# Mutating a minibinder against an Algoriphagus LytR/AlgR family response regulator

Target, a LytR/AlgR family response regulator transcription factor from Algoriphagus: MESDSDELYEKEVFIRESGWLKRLFIKDIQWIKVEGVYTHVYSNSKLHTLRCTSRDIFNKLPKSLFFQVHKSYFVNIFKIDALKRYSLKIGNDVLPIGKTFYNKLLDKLPHLGG

Starting minibinder: DEDEDEEAMKEAFREFAQKIIEKVIEFIRAVQSGEGSPEEIKKAFEQVKFAKEQFLIFLADALEELEEQ

The predicted pose of the binder on its target:
Amino acid sequence: MESDSDELYEKEVFIRESGWLKRLFIKDIQWIKVEGVYTHVYSNSKLHTLRCTSRDIFNKLPKSLFFQVHKSYFVNIFKIDALKRYSLKIGNDVLPIGKTFYNKLLDKLPHLGG
Amino acid sequence: DEDEDEEAMKEAFREFAQKIIEKVIEFIRAVQSGEGSPEEIKKAFEQVKFAKEQFLIFLADALEELEEQ
Repeated sequence: MESDSDELYEKEVFIRESGWLKRLFIKDIQWIKVEGVYTHVYSNSKLHTLRCTSRDIFNKLPKSLFFQVHKSYFVNIFKIDALKRYSLKIGNDVLPIGKTFYNKLLDKLPHLGG
Repeated sequence: DEDEDEEAMKEAFREFAQKIIEKVIEFIRAVQSGEGSPEEIKKAFEQVKFAKEQFLIFLADALEELEEQ
């Protein structure tokens, strides 16, 4: 189990930003917001804005790690600190959960009790 | 059942609103301290904008549900 998580967390993706091809580690990506032809990737307390579609991004990212919580938001499930009916926390940020995504997200997360 | 969902909605409303207030206070402190670099002050302002955006997304979802009914 640890080796599978380590393999995914050691993988990298390169993004085009400001004329450079910059390395990001997948484990450090916290959330991704899709906004038209732009995709915003939040990693290591920095926001990276890419001109690419969500389809292009998710062909490069493991779908087992990034779960849709809103029509515009995908989050790294290992970075979720807390979850409520309409909101979730990742670090010091609070993100909204869309109505149709909550139950599916709850089903994906291992939890004790109810 | 509708009462429980209403209370959850009110709780979320307060949570998003409180996050905005928290970030505004942090921004004001960064400006007033004089120790914040221009980059640190700008970063604090961007955090205010981010918190506001999340609240507006939450509100837009609520409005969209009403229009579907």

All structures and outcomes here come from computed predictions, and no affinity was measured.

## Candidate 1: Met9→Trp/Ile57→Tyr

Met9→Trp/Ile57→Tyr ranked about level with the starting design, which remained the current lead. Trp9, on the binder's first helix, lay against target Tyr86 as methionine had. On the second helix, Tyr57 kept target His70 and Tyr73, added a backbone hydrogen bond to His70 and traded Pro96 for Lys33. Binder Asp61 lost its own hydrogen bond to His70, so gains and losses may have cancelled.

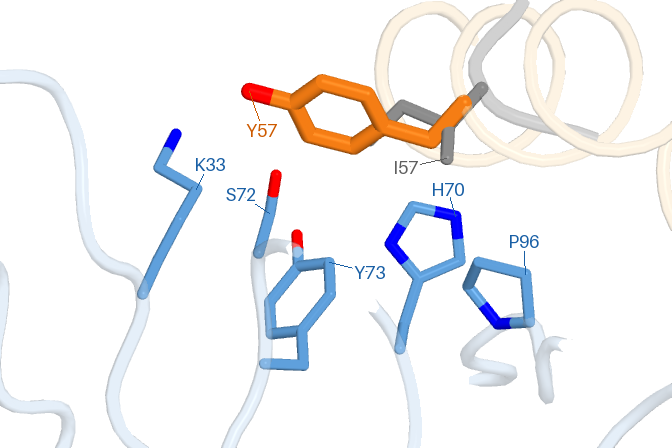
Ile57→Tyr near target Lys33, His70, Tyr73 and Pro96, with the old side chain gray, the new one orange and target residues blue. Each close-up shows one of several predicted models, with close polar atoms joined by dashes; the text follows the consensus of the predictions, so the two can differ.

## Candidate 2: Lys23→Phe/Lys43→Arg

Lys23→Phe/Lys43→Arg ranked far worse and was dropped. Lys23, on the first helix, had only grazed target Asn92, and Lys43, on the second, had only grazed target Ser45. The variant could not be placed reliably on the target, and such faint original contacts do not explain why.

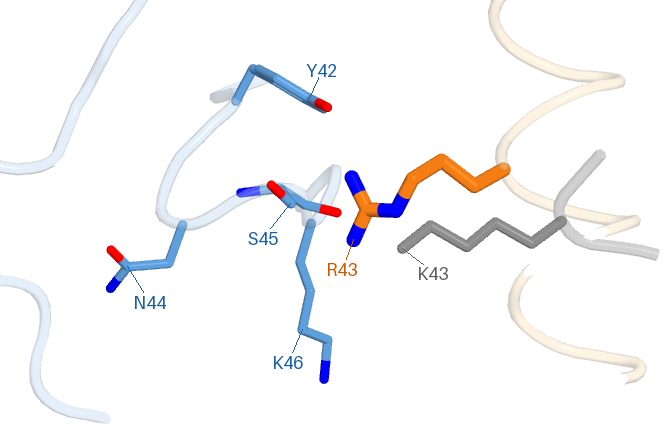
Lys43→Arg laid onto the earlier design's pose, beside target Tyr42, Asn44, Ser45 and Lys46.

## Candidate 3: Lys43→Gln/Gln47→Arg

With Lys43→Gln/Gln47→Arg, predicted affinity rose, and this became the current lead. The pair moved a positive charge one turn along the second helix. Position 43 lost its brush with target Ser45, and neither new side chain held a steady contact in this model. Binder Glu15 switched its salt bridge from target Lys89 to Lys84, but the contacts offer no clear reason for the gain.

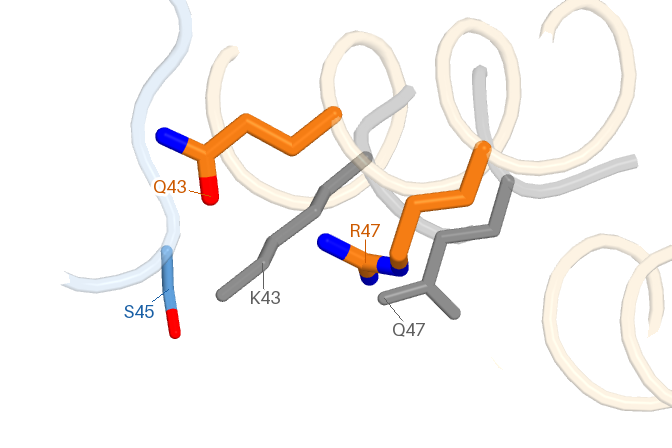
Lys43→Gln/Gln47→Arg near target Ser45.

## Candidate 4: Met9→Ile/Glu53→Asp

Met9→Ile/Glu53→Asp was predicted to bind more weakly and was set aside. Ile9 still rested on target Tyr86, although binder Asp5 and Ala12 lost contact with that ring. On the second helix, Glu53 had made a salt bridge with target Lys33 and a hydrogen bond to Tyr73. Aspartate, one carbon shorter, reached neither in this model, which may have contributed.

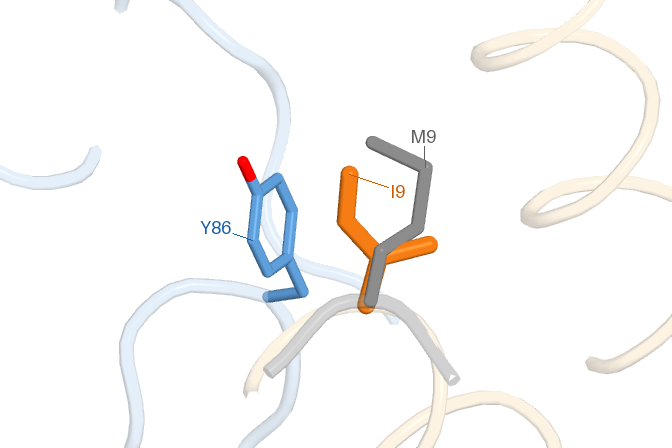
Met9→Ile beside target Tyr86.

## Candidate 5: Asp5→Tyr/Glu53→Trp/Ile57→Arg

Asp5→Tyr/Glu53→Trp/Ile57→Arg ranked far worse, leaving the current lead unchanged. No dependable bound structure emerged. The mutations replaced Asp5, which had hydrogen-bonded to target Tyr86, removed the acid paired with target Lys33, and put a charge where isoleucine had nestled against target His70, Tyr73 and Pro96. Any of these could have been costly.

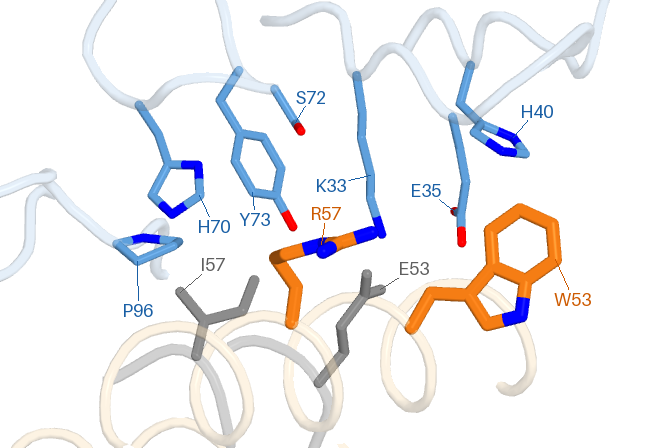
Ile57→Arg and Glu53→Trp near target Lys33, Glu35, His70, Tyr73 and Pro96.

## Candidate 6: Ile25→Asn/Phe50→Met/Glu65→Asp

The modelled interaction got stronger with Ile25→Asn/Phe50→Met/Glu65→Asp, and all three were carried forward. Position 25 had no steady target contact before or after. Mid-way along the second helix, Phe50 had touched target Trp31, Tyr73, Asp93 and Leu95; the more flexible methionine kept Trp31 and turned to Lys33 and Leu47.

Asp65 preserved a salt bridge with target Arg85 and also packed against and hydrogen-bonded to Tyr86, a ring that binder Asp5, Ala8 and Ala12 let go. Binder Lys23 gained a salt bridge with target Asp93. The credit could not be divided among the mutations.

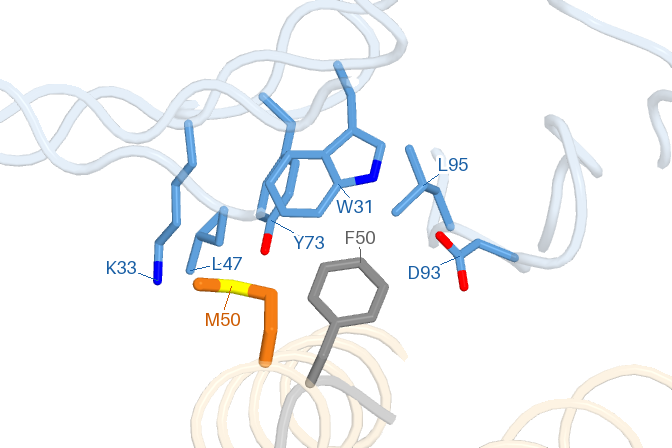
Phe50→Met among target Trp31, Lys33, Leu47, Tyr73, Asp93 and Leu95.

## Candidate 7: Glu15→Phe/Ile57→Lys

Predicted affinity fell sharply with Glu15→Phe/Ile57→Lys, and neither was kept. On the first helix, Glu15 had formed a salt bridge with target Lys84 and a hydrogen bond to Ser87. Phenylalanine could supply neither and leaned on Lys89 and Val94 instead. Lys57 retained target His70 and Pro96 but lost Tyr73, and the bridge from binder Lys23 to target Asp93 vanished. Lost polar pairings and a charge on a ring-lined patch were both plausible causes.

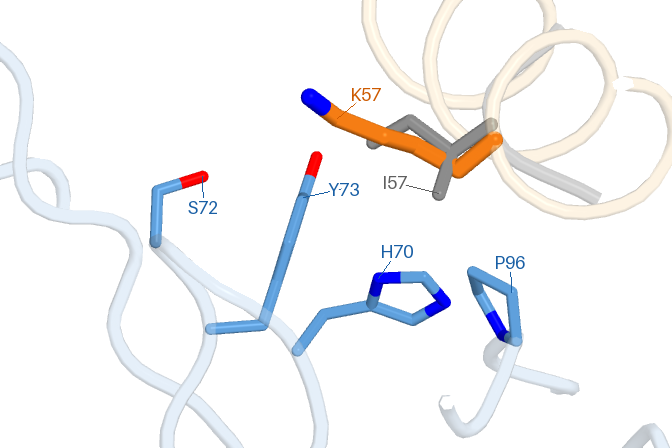
Ile57→Lys beside target His70, Ser72, Tyr73 and Pro96.

## Candidate 8: Met9→Ile/Phe16→Gln/Lys19→Ser

Met9→Ile/Phe16→Gln/Lys19→Ser was predicted to diminish binding greatly and was discarded. All three lay on the first helix. Phe16 had covered target Ser87, Val94, Leu95 and Pro96, whereas glutamine held only Val94, through packing and a backbone hydrogen bond. Ser19 kept Val94 but gave up lysine's contacts with target Asn92 and Asp93. Ile9 stayed on target Tyr86, while binder Asp65 lost its polar links to Arg85 and Tyr86. Uncovering the largely nonpolar patch beneath Phe16 seemed a likely cost.

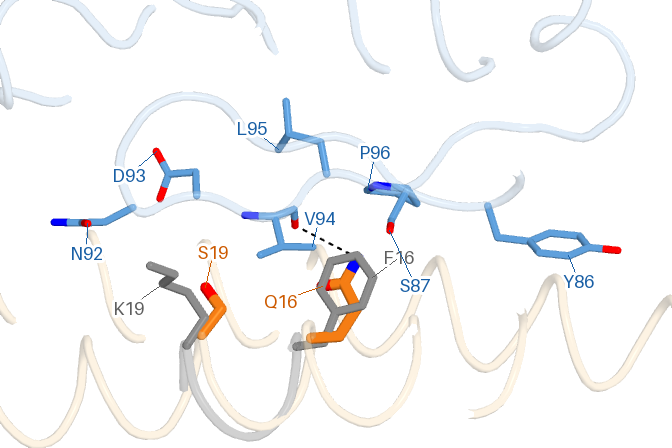
Phe16→Gln and Lys19→Ser near target Ser87, Asn92, Asp93, Val94, Leu95 and Pro96.

## Candidate 9: Met9→Ile/Lys19→Ser/Gln54→Met

Met9→Ile/Lys19→Ser/Gln54→Met was predicted to bind more tightly and became the current lead. Ile9 and Ser19 again touched target Tyr86 and Val94, and binder Lys23 took over Lys19's hydrogen bond to the target Asn92 backbone. On the second helix, Met54 gave up glutamine's hydrogen bond to target Tyr73 but still packed against Tyr73, Leu95 and Pro96, and now reached Trp31. A nonpolar chain probably suited these neighbours.

Candidate 8 shared the mutations at 9 and 19, so the gap between the two arose from keeping Phe16, adding Met54, or both.

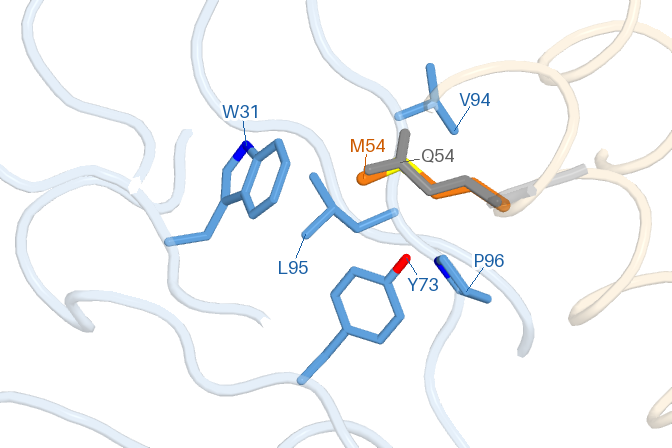
Gln54→Met among target Trp31, Tyr73, Val94, Leu95 and Pro96.

## Candidate 10: Glu11→Phe/Phe16→Leu

Glu11→Phe/Phe16→Leu ranked worse and was not retained. On the first helix, Phe11 replaced a salt bridge to target Lys84 with packing alone. Leu16 reached target Val94 and Pro96 but no longer Ser87 or Leu95. Binder Glu15 also lost its bonds to target Lys84 and Ser87, and binder Asp65 its bridge to Arg85. As with glutamine, a smaller residue at 16 covered less, though the lost charge pairs could matter as much.

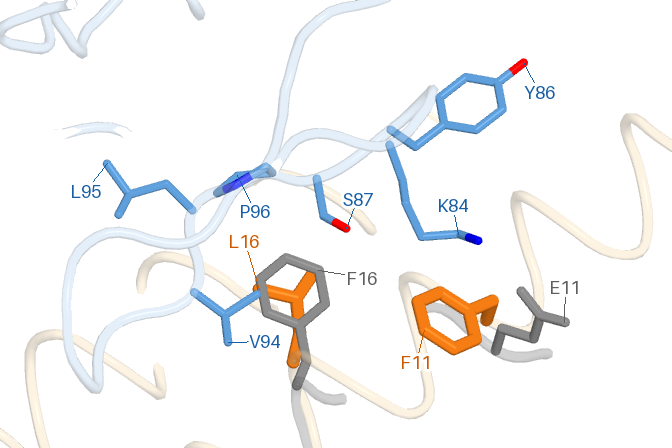
Phe16→Leu and Glu11→Phe near target Lys84, Ser87, Val94, Leu95 and Pro96.

## Candidate 11: Gln43→Met/Ile57→Thr

Gln43→Met/Ile57→Thr left predicted affinity essentially unchanged, so the current lead stood. In that lead, Gln43 lay against target Lys46 and Leu47 and hydrogen-bonded to the Leu47 backbone; methionine kept only the packing. Threonine, branched like isoleucine but smaller, preserved the contacts with target His70, Tyr73 and Pro96. Binder Arg47 exchanged a backbone hydrogen bond at target Ser45 for bonds to Tyr42 and Asp93, perhaps offsetting the loss at 43.

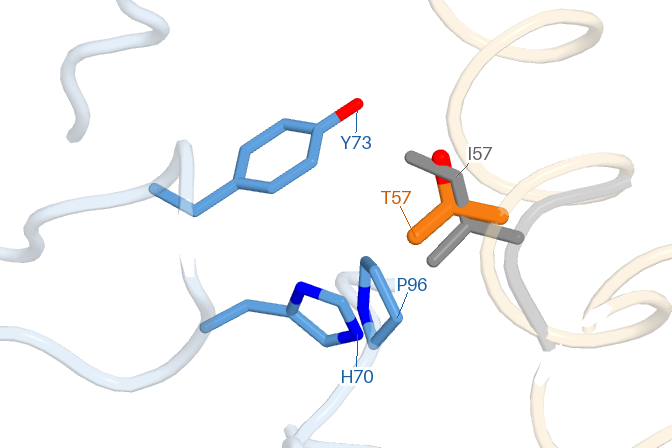
Ile57→Thr against target His70, Tyr73 and Pro96.

## Candidate 12: Glu15→Gln/Lys23→Arg/Glu53→Ile

The modelled interaction got weaker with Glu15→Gln/Lys23→Arg/Glu53→Ile, and the set was dropped. Each mutation removed a salt bridge. Gln15 kept the hydrogen bond to target Ser87 but lost Lys84, Arg23 kept the target Asn92 backbone but lost Asp93, and Ile53 only skimmed target Lys33. Binder Gln43 and Arg47 shed contacts too. The result suggested that these charge pairs mattered collectively, without singling one out.

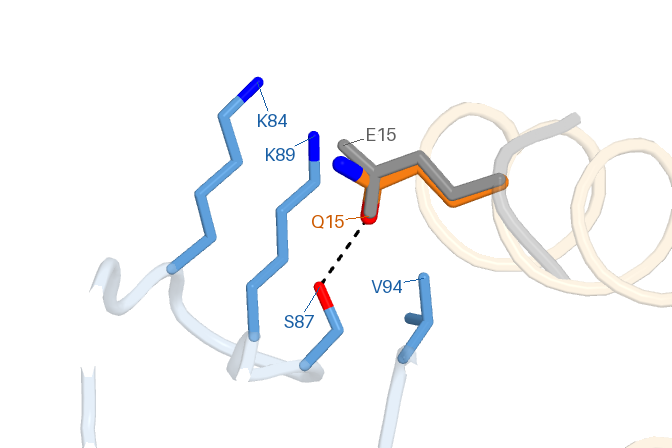
Glu15→Gln near target Lys84, Ser87, Lys89 and Val94.

## Candidate 13: Ser19→Arg/Gln43→Asn/Phe58→Leu

Ser19→Arg/Gln43→Asn/Phe58→Leu was predicted to bind far more weakly and went no further. Arg19 kept target Val94 and reached the Asn92 backbone, but brought its positive charge close to Lys89. The shorter Asn43 lost target Leu47 and scarcely met Lys46. On the second helix, Leu58 only brushed target Tyr86, where phenylalanine had packed, and binder Asp65 left that ring as well. Repulsion and looser packing may both have contributed.

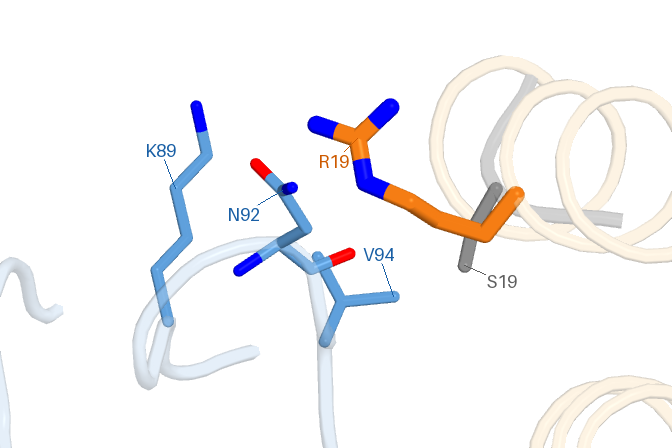
Ser19→Arg near target Lys89, Asn92 and Val94.

## Candidate 14: Glu22→Asp/Arg47→Glu/Phe58→Tyr

Glu22→Asp/Arg47→Glu/Phe58→Tyr ranked far below the current lead and was discarded. On the first helix, position 22 lost only a faint touch on target Asn92. Glu47 hydrogen-bonded to target Tyr42 but lacked arginine's packing on that ring and its bond to the Ser45 backbone. Tyr58 still lay against target Tyr86, yet binder Asp65 lost its packing there and its bridge to Arg85. Reversing the charge at 47, within arginine's reach of target Asp93, was one possible cause, and the added hydroxyl at 58 another.

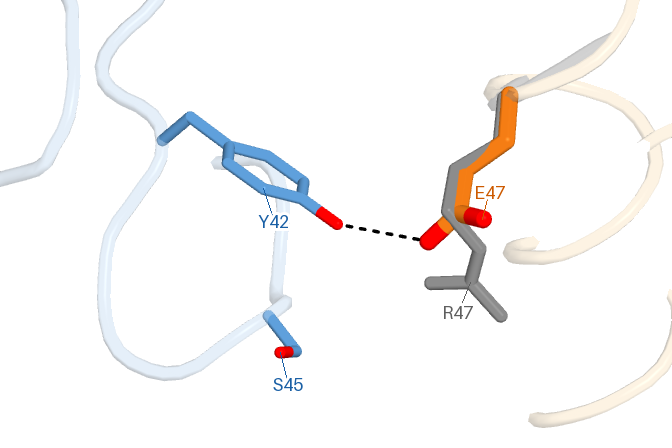
Arg47→Glu near target Tyr42 and Ser45.

## Candidate 15: Gly36→Ala/Ile57→Thr

Gly36→Ala/Ile57→Thr was predicted to boost binding and became the current lead. Position 36, in the loop between the binder's helices, made no steady target contact either way. Thr57 held target His70, Tyr73 and Pro96 as isoleucine had, and binder Arg47 again left target Ser45 to bond with Tyr42 and Asp93.

Thr57 had also appeared in the level-ranking candidate 11. The difference could reflect keeping Gln43 and its hydrogen bond, or alanine stiffening the loop.

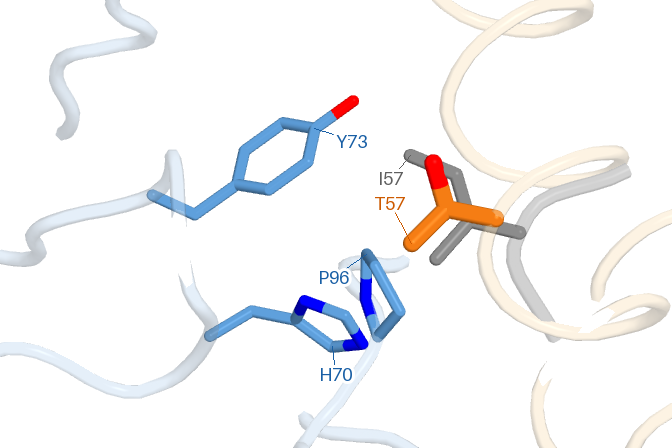
Ile57→Thr beside target His70, Tyr73 and Pro96.

## Candidate 16: Glu6→Leu/Lys49→Ile/Glu53→Asp

Predicted binding held steady with Glu6→Leu/Lys49→Ile/Glu53→Asp, and the mutations were not adopted. Positions 6 and 49, one on each helix, had no lasting target contact before or after. Unlike in candidate 4, Asp53 kept the salt bridge with target Lys33, and it avoided glutamate's close approach to the like-charged target Glu35. The shorter acid thus seemed tolerable when that bridge survived.

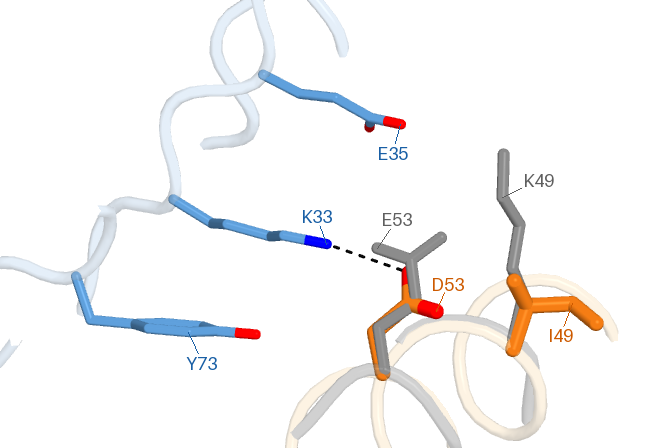
Glu53→Asp and Lys49→Ile near target Lys33, Glu35 and Tyr73.

## The best design and what the target favors

Candidate 15 was the best overall, ranking far above the starting design with a confidently predicted interface.

Its sequence: DEDEDEEAIKEAFREFAQSIIEKVNEFIRAVQSGEASPEEIKQAFERVKMAKEMFLTFLADALEDLEEQ

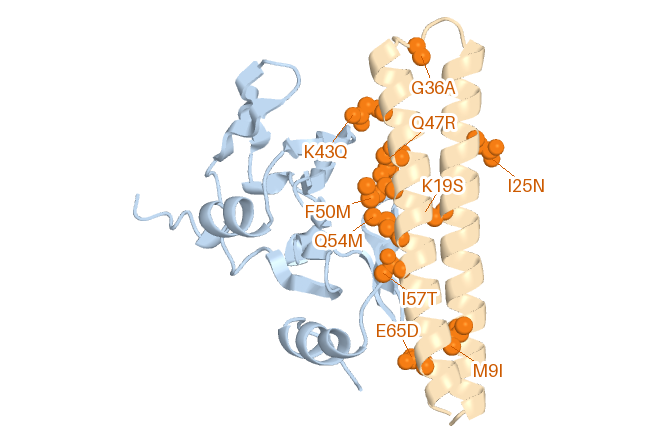
The whole final complex, with the target pale blue, the binder pale orange and side chains that differ from the start as orange spheres.

Since mutations came in groups, the preferences at single positions are inferences. The predictions favor a largely nonpolar centre, with binder Phe16 over target Val94, Leu95 and Pro96, and flexible methionines at 50 and 54 against target Trp31. Position 57 suits a compact, branched threonine or isoleucine against target His70, Tyr73 and Pro96. Binder Phe58 and a nonpolar residue at 9 cover target Tyr86, and a small serine suffices at 19 beside target Val94.

Around this centre, the predictions favor matched charges: binder acids at 11 and 15 for target Lys84, at 53 for Lys33 and at 65 for Arg85, with binder Lys23 and Arg47 facing target Asp93. Binder Gln43 and Asp61 add hydrogen bonds to the target's Leu47 backbone and His70.

The predictions argue against shrinking Phe16, replacing Phe58, removing the acids at 11, 15 or 53, or placing a positive charge at 57, arginine at 19 or an acid at 47.